# Point mutations in a nanobody directed at a *Clostridium perfringens* RepL domain protein

The target is the plasmid replication protein RepL domain-containing protein of *Clostridium perfringens*.

Target sequence: MDKNIKLSREELHVINRNIKSVQMKFRAISVFEFIKCEIIKNNGILKMTIKDINDLYKDKYYKFSYSVMRRIIDELIKLNLIKVIICENKRAFCLGKYN

Starting nanobody, numbered sequentially along the chain: EVQLVESGGGLVQPGGSLRLSCAASGFTFSIYHMSWVRQAPGKGLEWIGRIYDDDYADYNPSLKSLVTISRDNSKNTLYLQMNSLRAEDTATYYCAREPLDVTTSSPGNFDGMDYWGQGTTVTVSS

Predicted starting complex, target first:
């Protein structure tokens, strides 16, 4: 399951419409593609903290500060591209409205 | 029956240190982001900082060098360590719970915090 996951037209439209900064827009696309792939690999529920996500992301792509990664993920949640759910008394992530 | 109970306040000399505690009950502490807020006599609320569910903490830049926020999820307890205290740090200190289903609130948006403790008073005086 090591395929690169691409965003749908609808997902890209939501990002492009709602994120004004060009830098933040491209960060959101890259980070969401990564998280979507990880959610799919884990049967729809990603049991990782934002720190865990950032540690894994930096091993493959780019090292963001924790604050930048949290800001990116918070934007994805705000746009309903991913959702926070509760699993075993911990936060987890699943795909949002557009899948 | 969400409850937040602060403790550890009292009289401390300038230059001293103090650790405040916030005991949480009635909810799953480990999944919530938590904040510390203070109010000096006759002043408005001042946000001190936030600790996320994963133990990372953000701070008010003006206070960052003086405070450390930590949590112990096994004890349902939030902590505020304060060092090098000054008379201007005299205040009532509150812990507050951030809502689960919203993105992180901005530092000045106290309406986004859904439960507050009753506060513990710190007096810095010689």

All structures and binding outcomes are computational estimates, and none has been measured.

## 1. Thr103→Val

Thr103, in the binder's CDR3, rests against Asp74 on a target helix. The mutation is predicted to leave binding about the same. Valine contacts target Ile77 and Lys78 instead, apparently an even trade, and the starting design remains the parent.

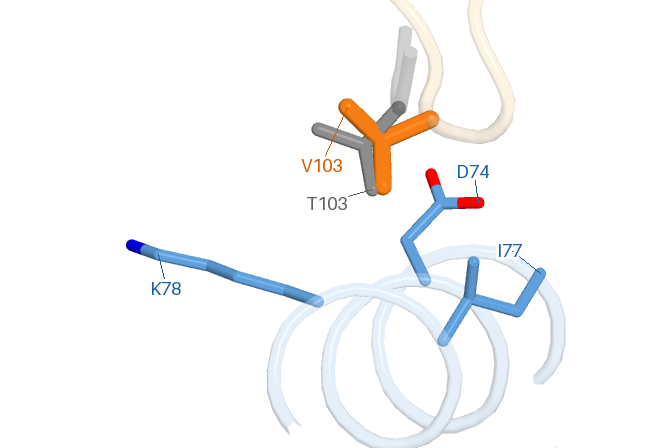
Thr103→Val beside target Asp74, Ile77 and Lys78, with the old side chain gray, the new one orange and target residues blue. Each close-up shows one of several predicted models, with close polar atoms joined by dashes; the text counts only contacts that most of the models share.

## 2. Ile31→Tyr

Ile31 in CDR1 lies against target Ile86, Asn89 and Lys90, and its backbone hydrogen-bonds to target Arg91. Tyrosine is predicted to impair binding severely and is dropped. The variant cannot be placed reliably on the target, possibly because a large polar ring fits poorly where a compact aliphatic group sat.

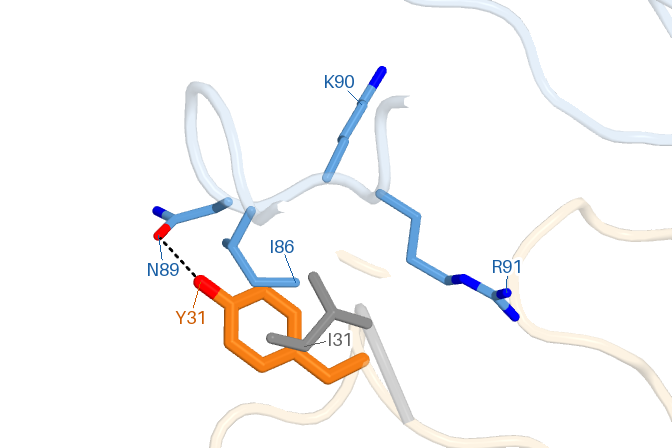
Ile31→Tyr with target Ile86, Asn89, Lys90 and Arg91.

## 3. Ser30→Arg

Ser30 in CDR1 hydrogen-bonds to the backbone of target Asn89. Predicted binding hardly changes, so the parent stands. Arginine sits near the like-charged target Lys90, binder Thr28 leaves target Asn89, and binder Asp53 loses its salt bridge to target Arg70. The contacts do not explain why this is tolerated.

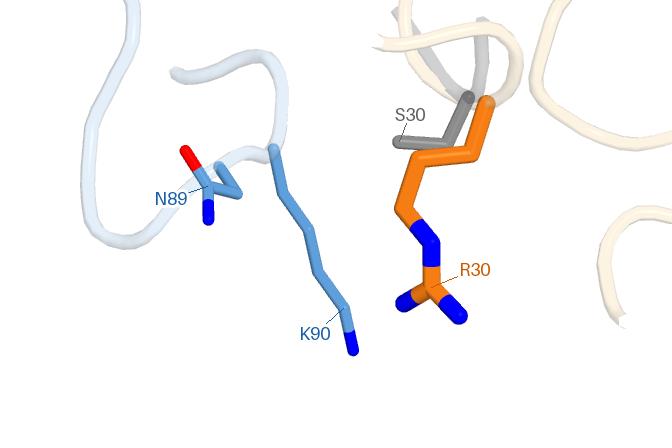
Ser30→Arg near target Asn89 and Lys90.

## 4. His33→Asp

His33 in CDR1 touches target Arg91. Aspartate is predicted to impair binding, and histidine stays. No dependable bound arrangement emerges. Although an acid might seem to suit a nearby arginine, it may shed water here without forming a compensating ion pair.

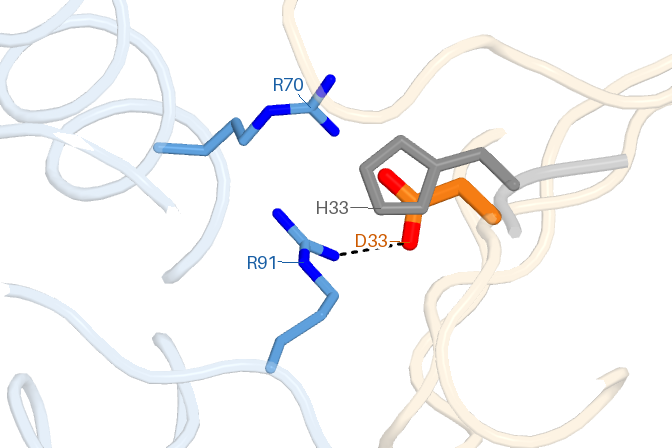
His33→Asp with target Arg70 and Arg91.

## 5. Thr104→Arg

Thr104 in CDR3 forms a hydrogen bond with target Asp74. Arginine is predicted to have little effect on binding and is not adopted. It finds no lasting partner, and binder Thr103 leaves Asp74, but binder Val102 now meets target Asp74 and Ile77, which may offset the losses.

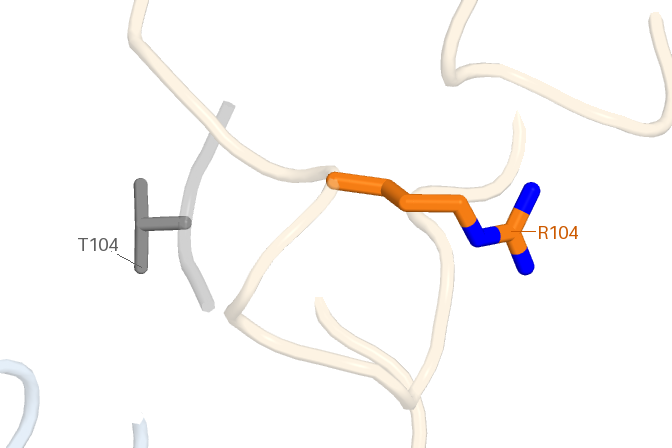
Thr104→Arg, with the parent overlaid on the new pose and no target residue near enough to draw.

## 6. Leu100→Phe

Leu100 in CDR3 only grazes target Arg91. Phenylalanine is predicted to improve binding, and this variant becomes the parent. The ring lies against Val84, Ile86 and Arg91 on the target's strands, while its backbone hydrogen-bonds to Arg91. A broad nonpolar face probably covers this patch better than leucine, outweighing the lost contact between binder Thr103 and target Asp74.

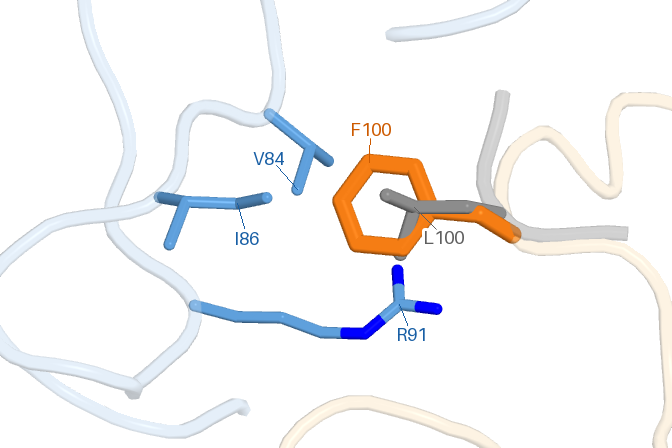
Leu100→Phe with target Val84, Ile86 and Arg91.

## 7. Asp101→Asn

Asp101 in CDR3 has no consistent contact with the target. The prediction is for essentially unchanged binding, and aspartate is retained. Asparagine also lacks a partner, suggesting that the charge matters little in this parent.

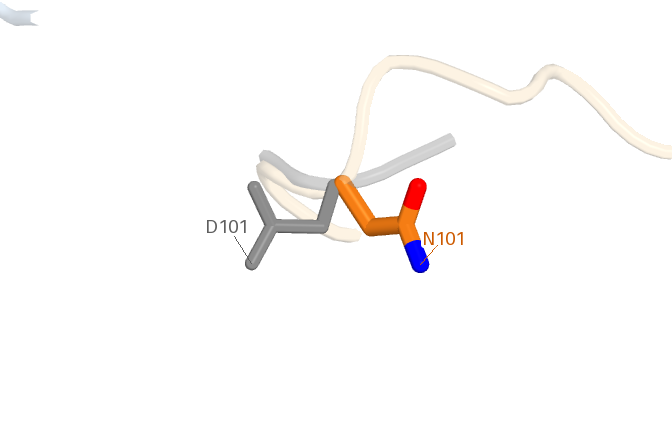
Asp101→Asn, with no target residue close enough to show.

## 8. Asp54→Thr

Asp54 in CDR2 touches target Thr49 and Tyr66, hydrogen-bonds to Tyr66 and the target's Lys51 backbone, and forms a salt bridge with target Arg70. Threonine is predicted to impair binding greatly and is discarded. Modelling yields no trustworthy complex, probably because a neutral hydroxyl cannot sustain the carboxylate's polar network.

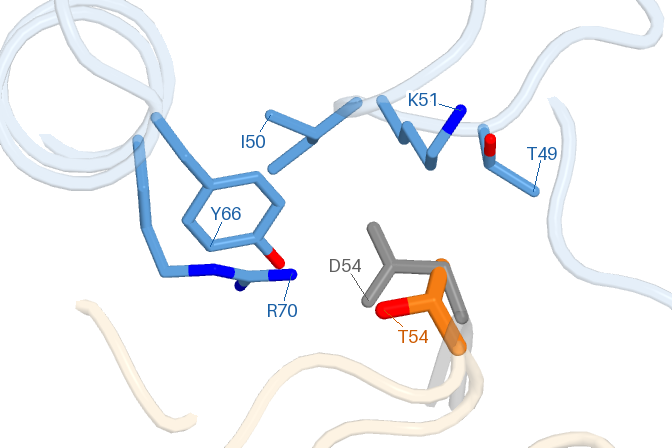
Asp54→Thr overlaid on the parent's pose, with target Thr49, Ile50, Lys51, Tyr66 and Arg70.

## 9. Phe100→Gln

The binder's Phe100 covers target Val84, Ile86 and Arg91, with a backbone hydrogen bond to the arginine. This mutation is predicted to impair binding sharply, so phenylalanine stays. The nanobody's placement becomes uncertain, and a flexible polar amide is presumably a poor match for the largely nonpolar patch.

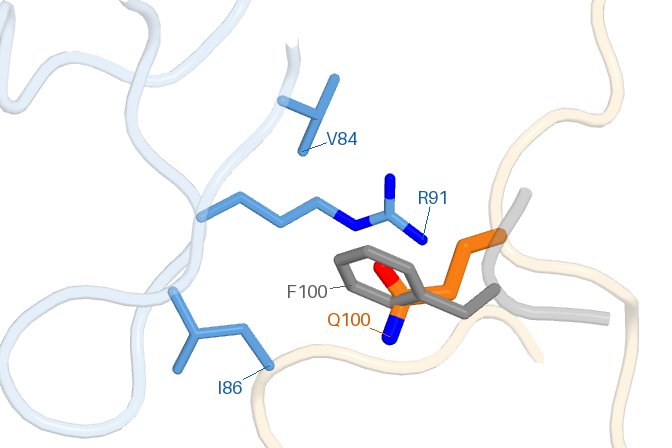
Phe100→Gln overlaid on the parent's pose, with target Val84, Ile86 and Arg91.

## 10. Tyr56→Leu

In the parent, Tyr56 of CDR2 leans on target Tyr66. Leucine is predicted to impair binding and is not kept. It still reaches Tyr66 and also touches target Lys51, so the cost may lie in replacing an aromatic pairing with an aliphatic contact.

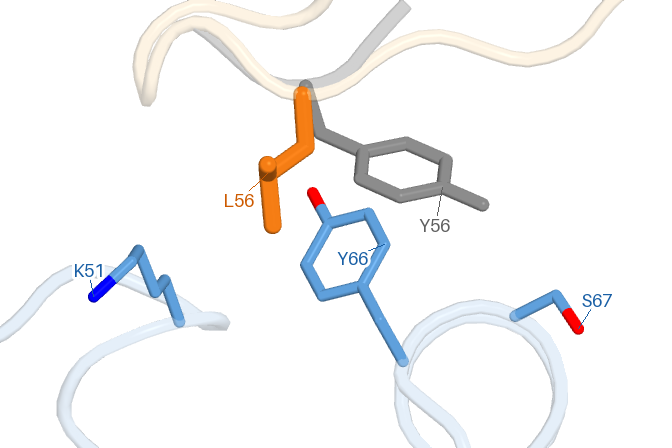
Tyr56→Leu with target Lys51, Tyr66 and Ser67.

## 11. His33→Glu

Binder His33 still contacts target Arg91 in this parent. Glutamate is predicted to impair binding strongly, and the parent is unchanged. As with aspartate, no reliable complex is found. Extra reach does not help, which suggests that negative charge is unsuitable here.

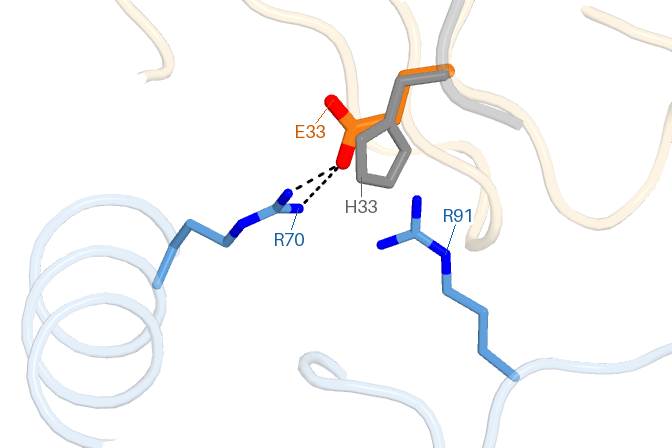
His33→Glu near target Arg70 and Arg91.

## 12. Asp54→Phe

An aromatic ring replaces binder Asp54, which engages target Thr49, Lys51, Tyr66 and Arg70. The change is predicted to impair binding severely and is rejected. No convincing pose results. Phenylalanine, like threonine, lacks the charge that pairs with Arg70, and its bulk may add crowding.

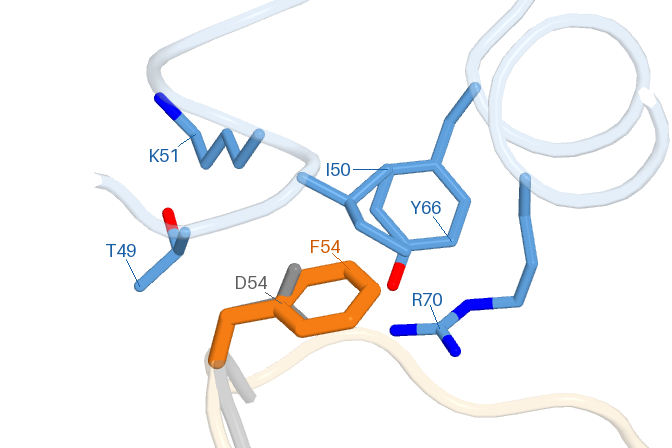
Asp54→Phe overlaid on the parent's pose, with target Thr49, Ile50, Lys51, Tyr66 and Arg70.

## 13. Phe100→Tyr

This mutation adds a hydroxyl to the CDR3 ring that sits on target Val84, Ile86 and Arg91. It is predicted to impair binding, and Phe100 is retained. Tyrosine keeps the Ile86 and Arg91 interactions but loses Val84, while binder His33 parts from Arg91. The polar tip probably suits this nonpolar surface less well.

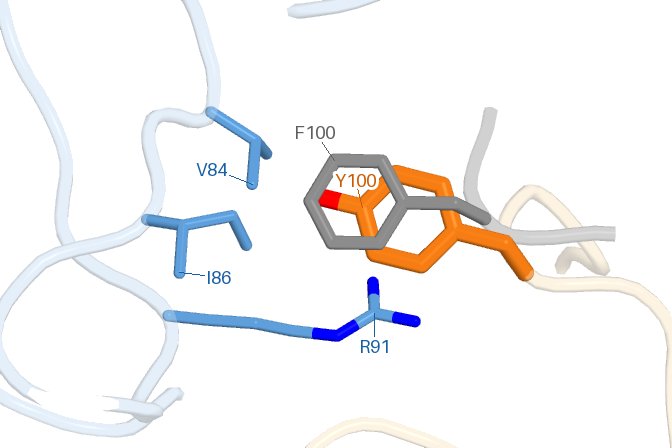
Phe100→Tyr beside target Val84, Ile86 and Arg91.

## 14. Ile31→Asp

Binder Ile31 contacts target Ile86, Asn89 and Lys90, and bonds to Arg91 through its backbone. Aspartate, predicted to impair binding heavily, is set aside. The variant has no well-defined bound position. Losing hydrophobic contact with Ile86 plausibly costs more than the nearby basic residues can repay.

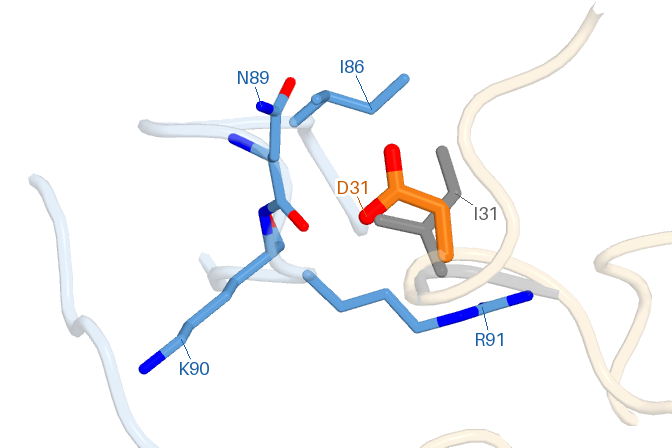
Ile31→Asp overlaid on the parent's pose, with target Ile86, Asn89, Lys90 and Arg91.

## 15. Pro99→Lys

Pro99 in CDR3 makes no persistent contact with the target. Lysine is predicted to improve binding greatly and joins Phe100 in the new parent.

Lys99 has no steady target partner either, but contacts change elsewhere. Target Arg91 gains a salt bridge with binder Asp53 and a hydrogen bond with the backbone of binder Asp101, and binder Val102 reaches target Ile77. Meanwhile, binder His33 leaves Arg91, and Phe100 gives up both target Val84 and its backbone bond to Arg91. Removing proline may let the loop settle more favorably, although this variant cannot separate that effect from the addition of lysine.

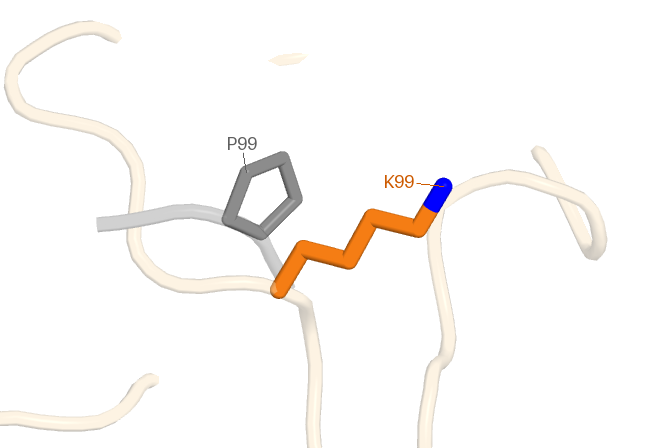
Pro99→Lys, with no target residue near enough to draw.

## 16. Ile31→His

Histidine replaces binder Ile31, the neighbor of target Ile86, Asn89, Lys90 and Arg91. The mutation is predicted to impair binding drastically and is not carried forward. The complex cannot be modelled with confidence. Together with tyrosine and aspartate, this points to a need for isoleucine's shape and nonpolar character.

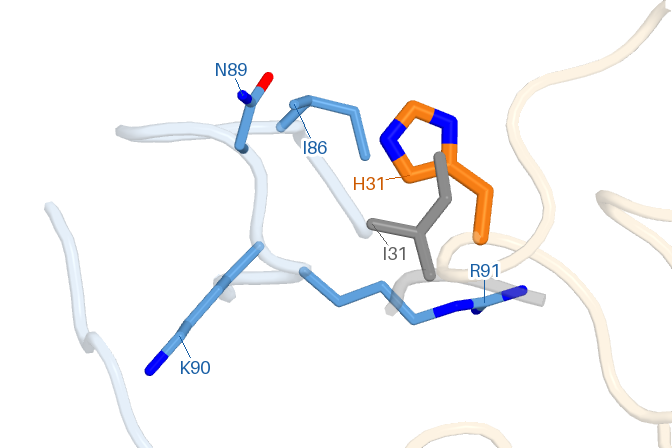
Ile31→His among target Ile86, Asn89, Lys90 and Arg91.

## 17. Tyr52→Trp

Tyr52 in CDR2 sits against target Tyr66 and Arg70. Tryptophan is predicted to impair binding severely, so tyrosine stays. The larger ring touches the same residues, but CDR3 contacts shift. Phe100 regains target Val84 and its backbone bond to target Arg91, whereas Asp101 loses its backbone bond to Arg91, Val102 leaves Val84, and Thr104 loses a hydrogen bond to Arg70. The added bulk may disturb the loop arrangement that accompanies Lys99.

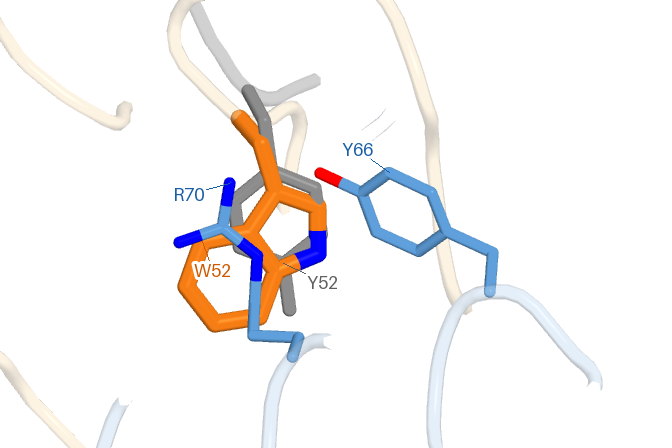
Tyr52→Trp with target Tyr66 and Arg70.

## Final design and target preferences

The best design carries Pro99→Lys + Leu100→Phe. Together these mutations are predicted to improve binding greatly over the start, with moderate confidence in the modelled interface.

Final sequence: EVQLVESGGGLVQPGGSLRLSCAASGFTFSIYHMSWVRQAPGKGLEWIGRIYDDDYADYNPSLKSLVTISRDNSKNTLYLQMNSLRAEDTATYYCAREKFDVTTSSPGNFDGMDYWGQGTTVTVSS

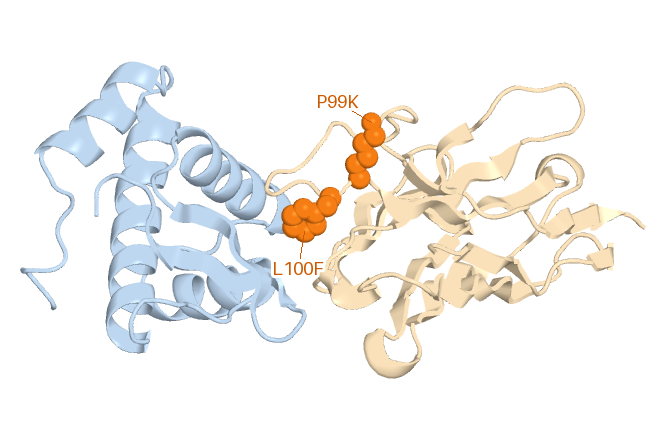
The final complex, with the target pale blue, the binder pale orange and the side chains from Pro99→Lys + Leu100→Phe as orange spheres.

The predictions favor a binder built around target Arg70 and Arg91 and the nonpolar strand surface at Val84 and Ile86. In CDR2, they favor a short acid at position 54, which pairs with Arg70 and hydrogen-bonds to target Tyr66 and the Lys51 backbone, flanked by tyrosines at 52 and 56. Binder Asp53 bridges both arginines, although no variant tests it. On the strand side, they favor aliphatic Ile31 in CDR1 and a nonpolar aromatic ring at CDR3 position 100, preceded by lysine rather than proline.

Binder positions 30, 101, 103 and 104 each tolerate the one mutation tried in earlier parents, without predicted gain. The models disfavor polar or aromatic replacements at 31, acids at 33, tryptophan at 52, loss of the carboxylate at 54, leucine at 56 and polar groups at 100.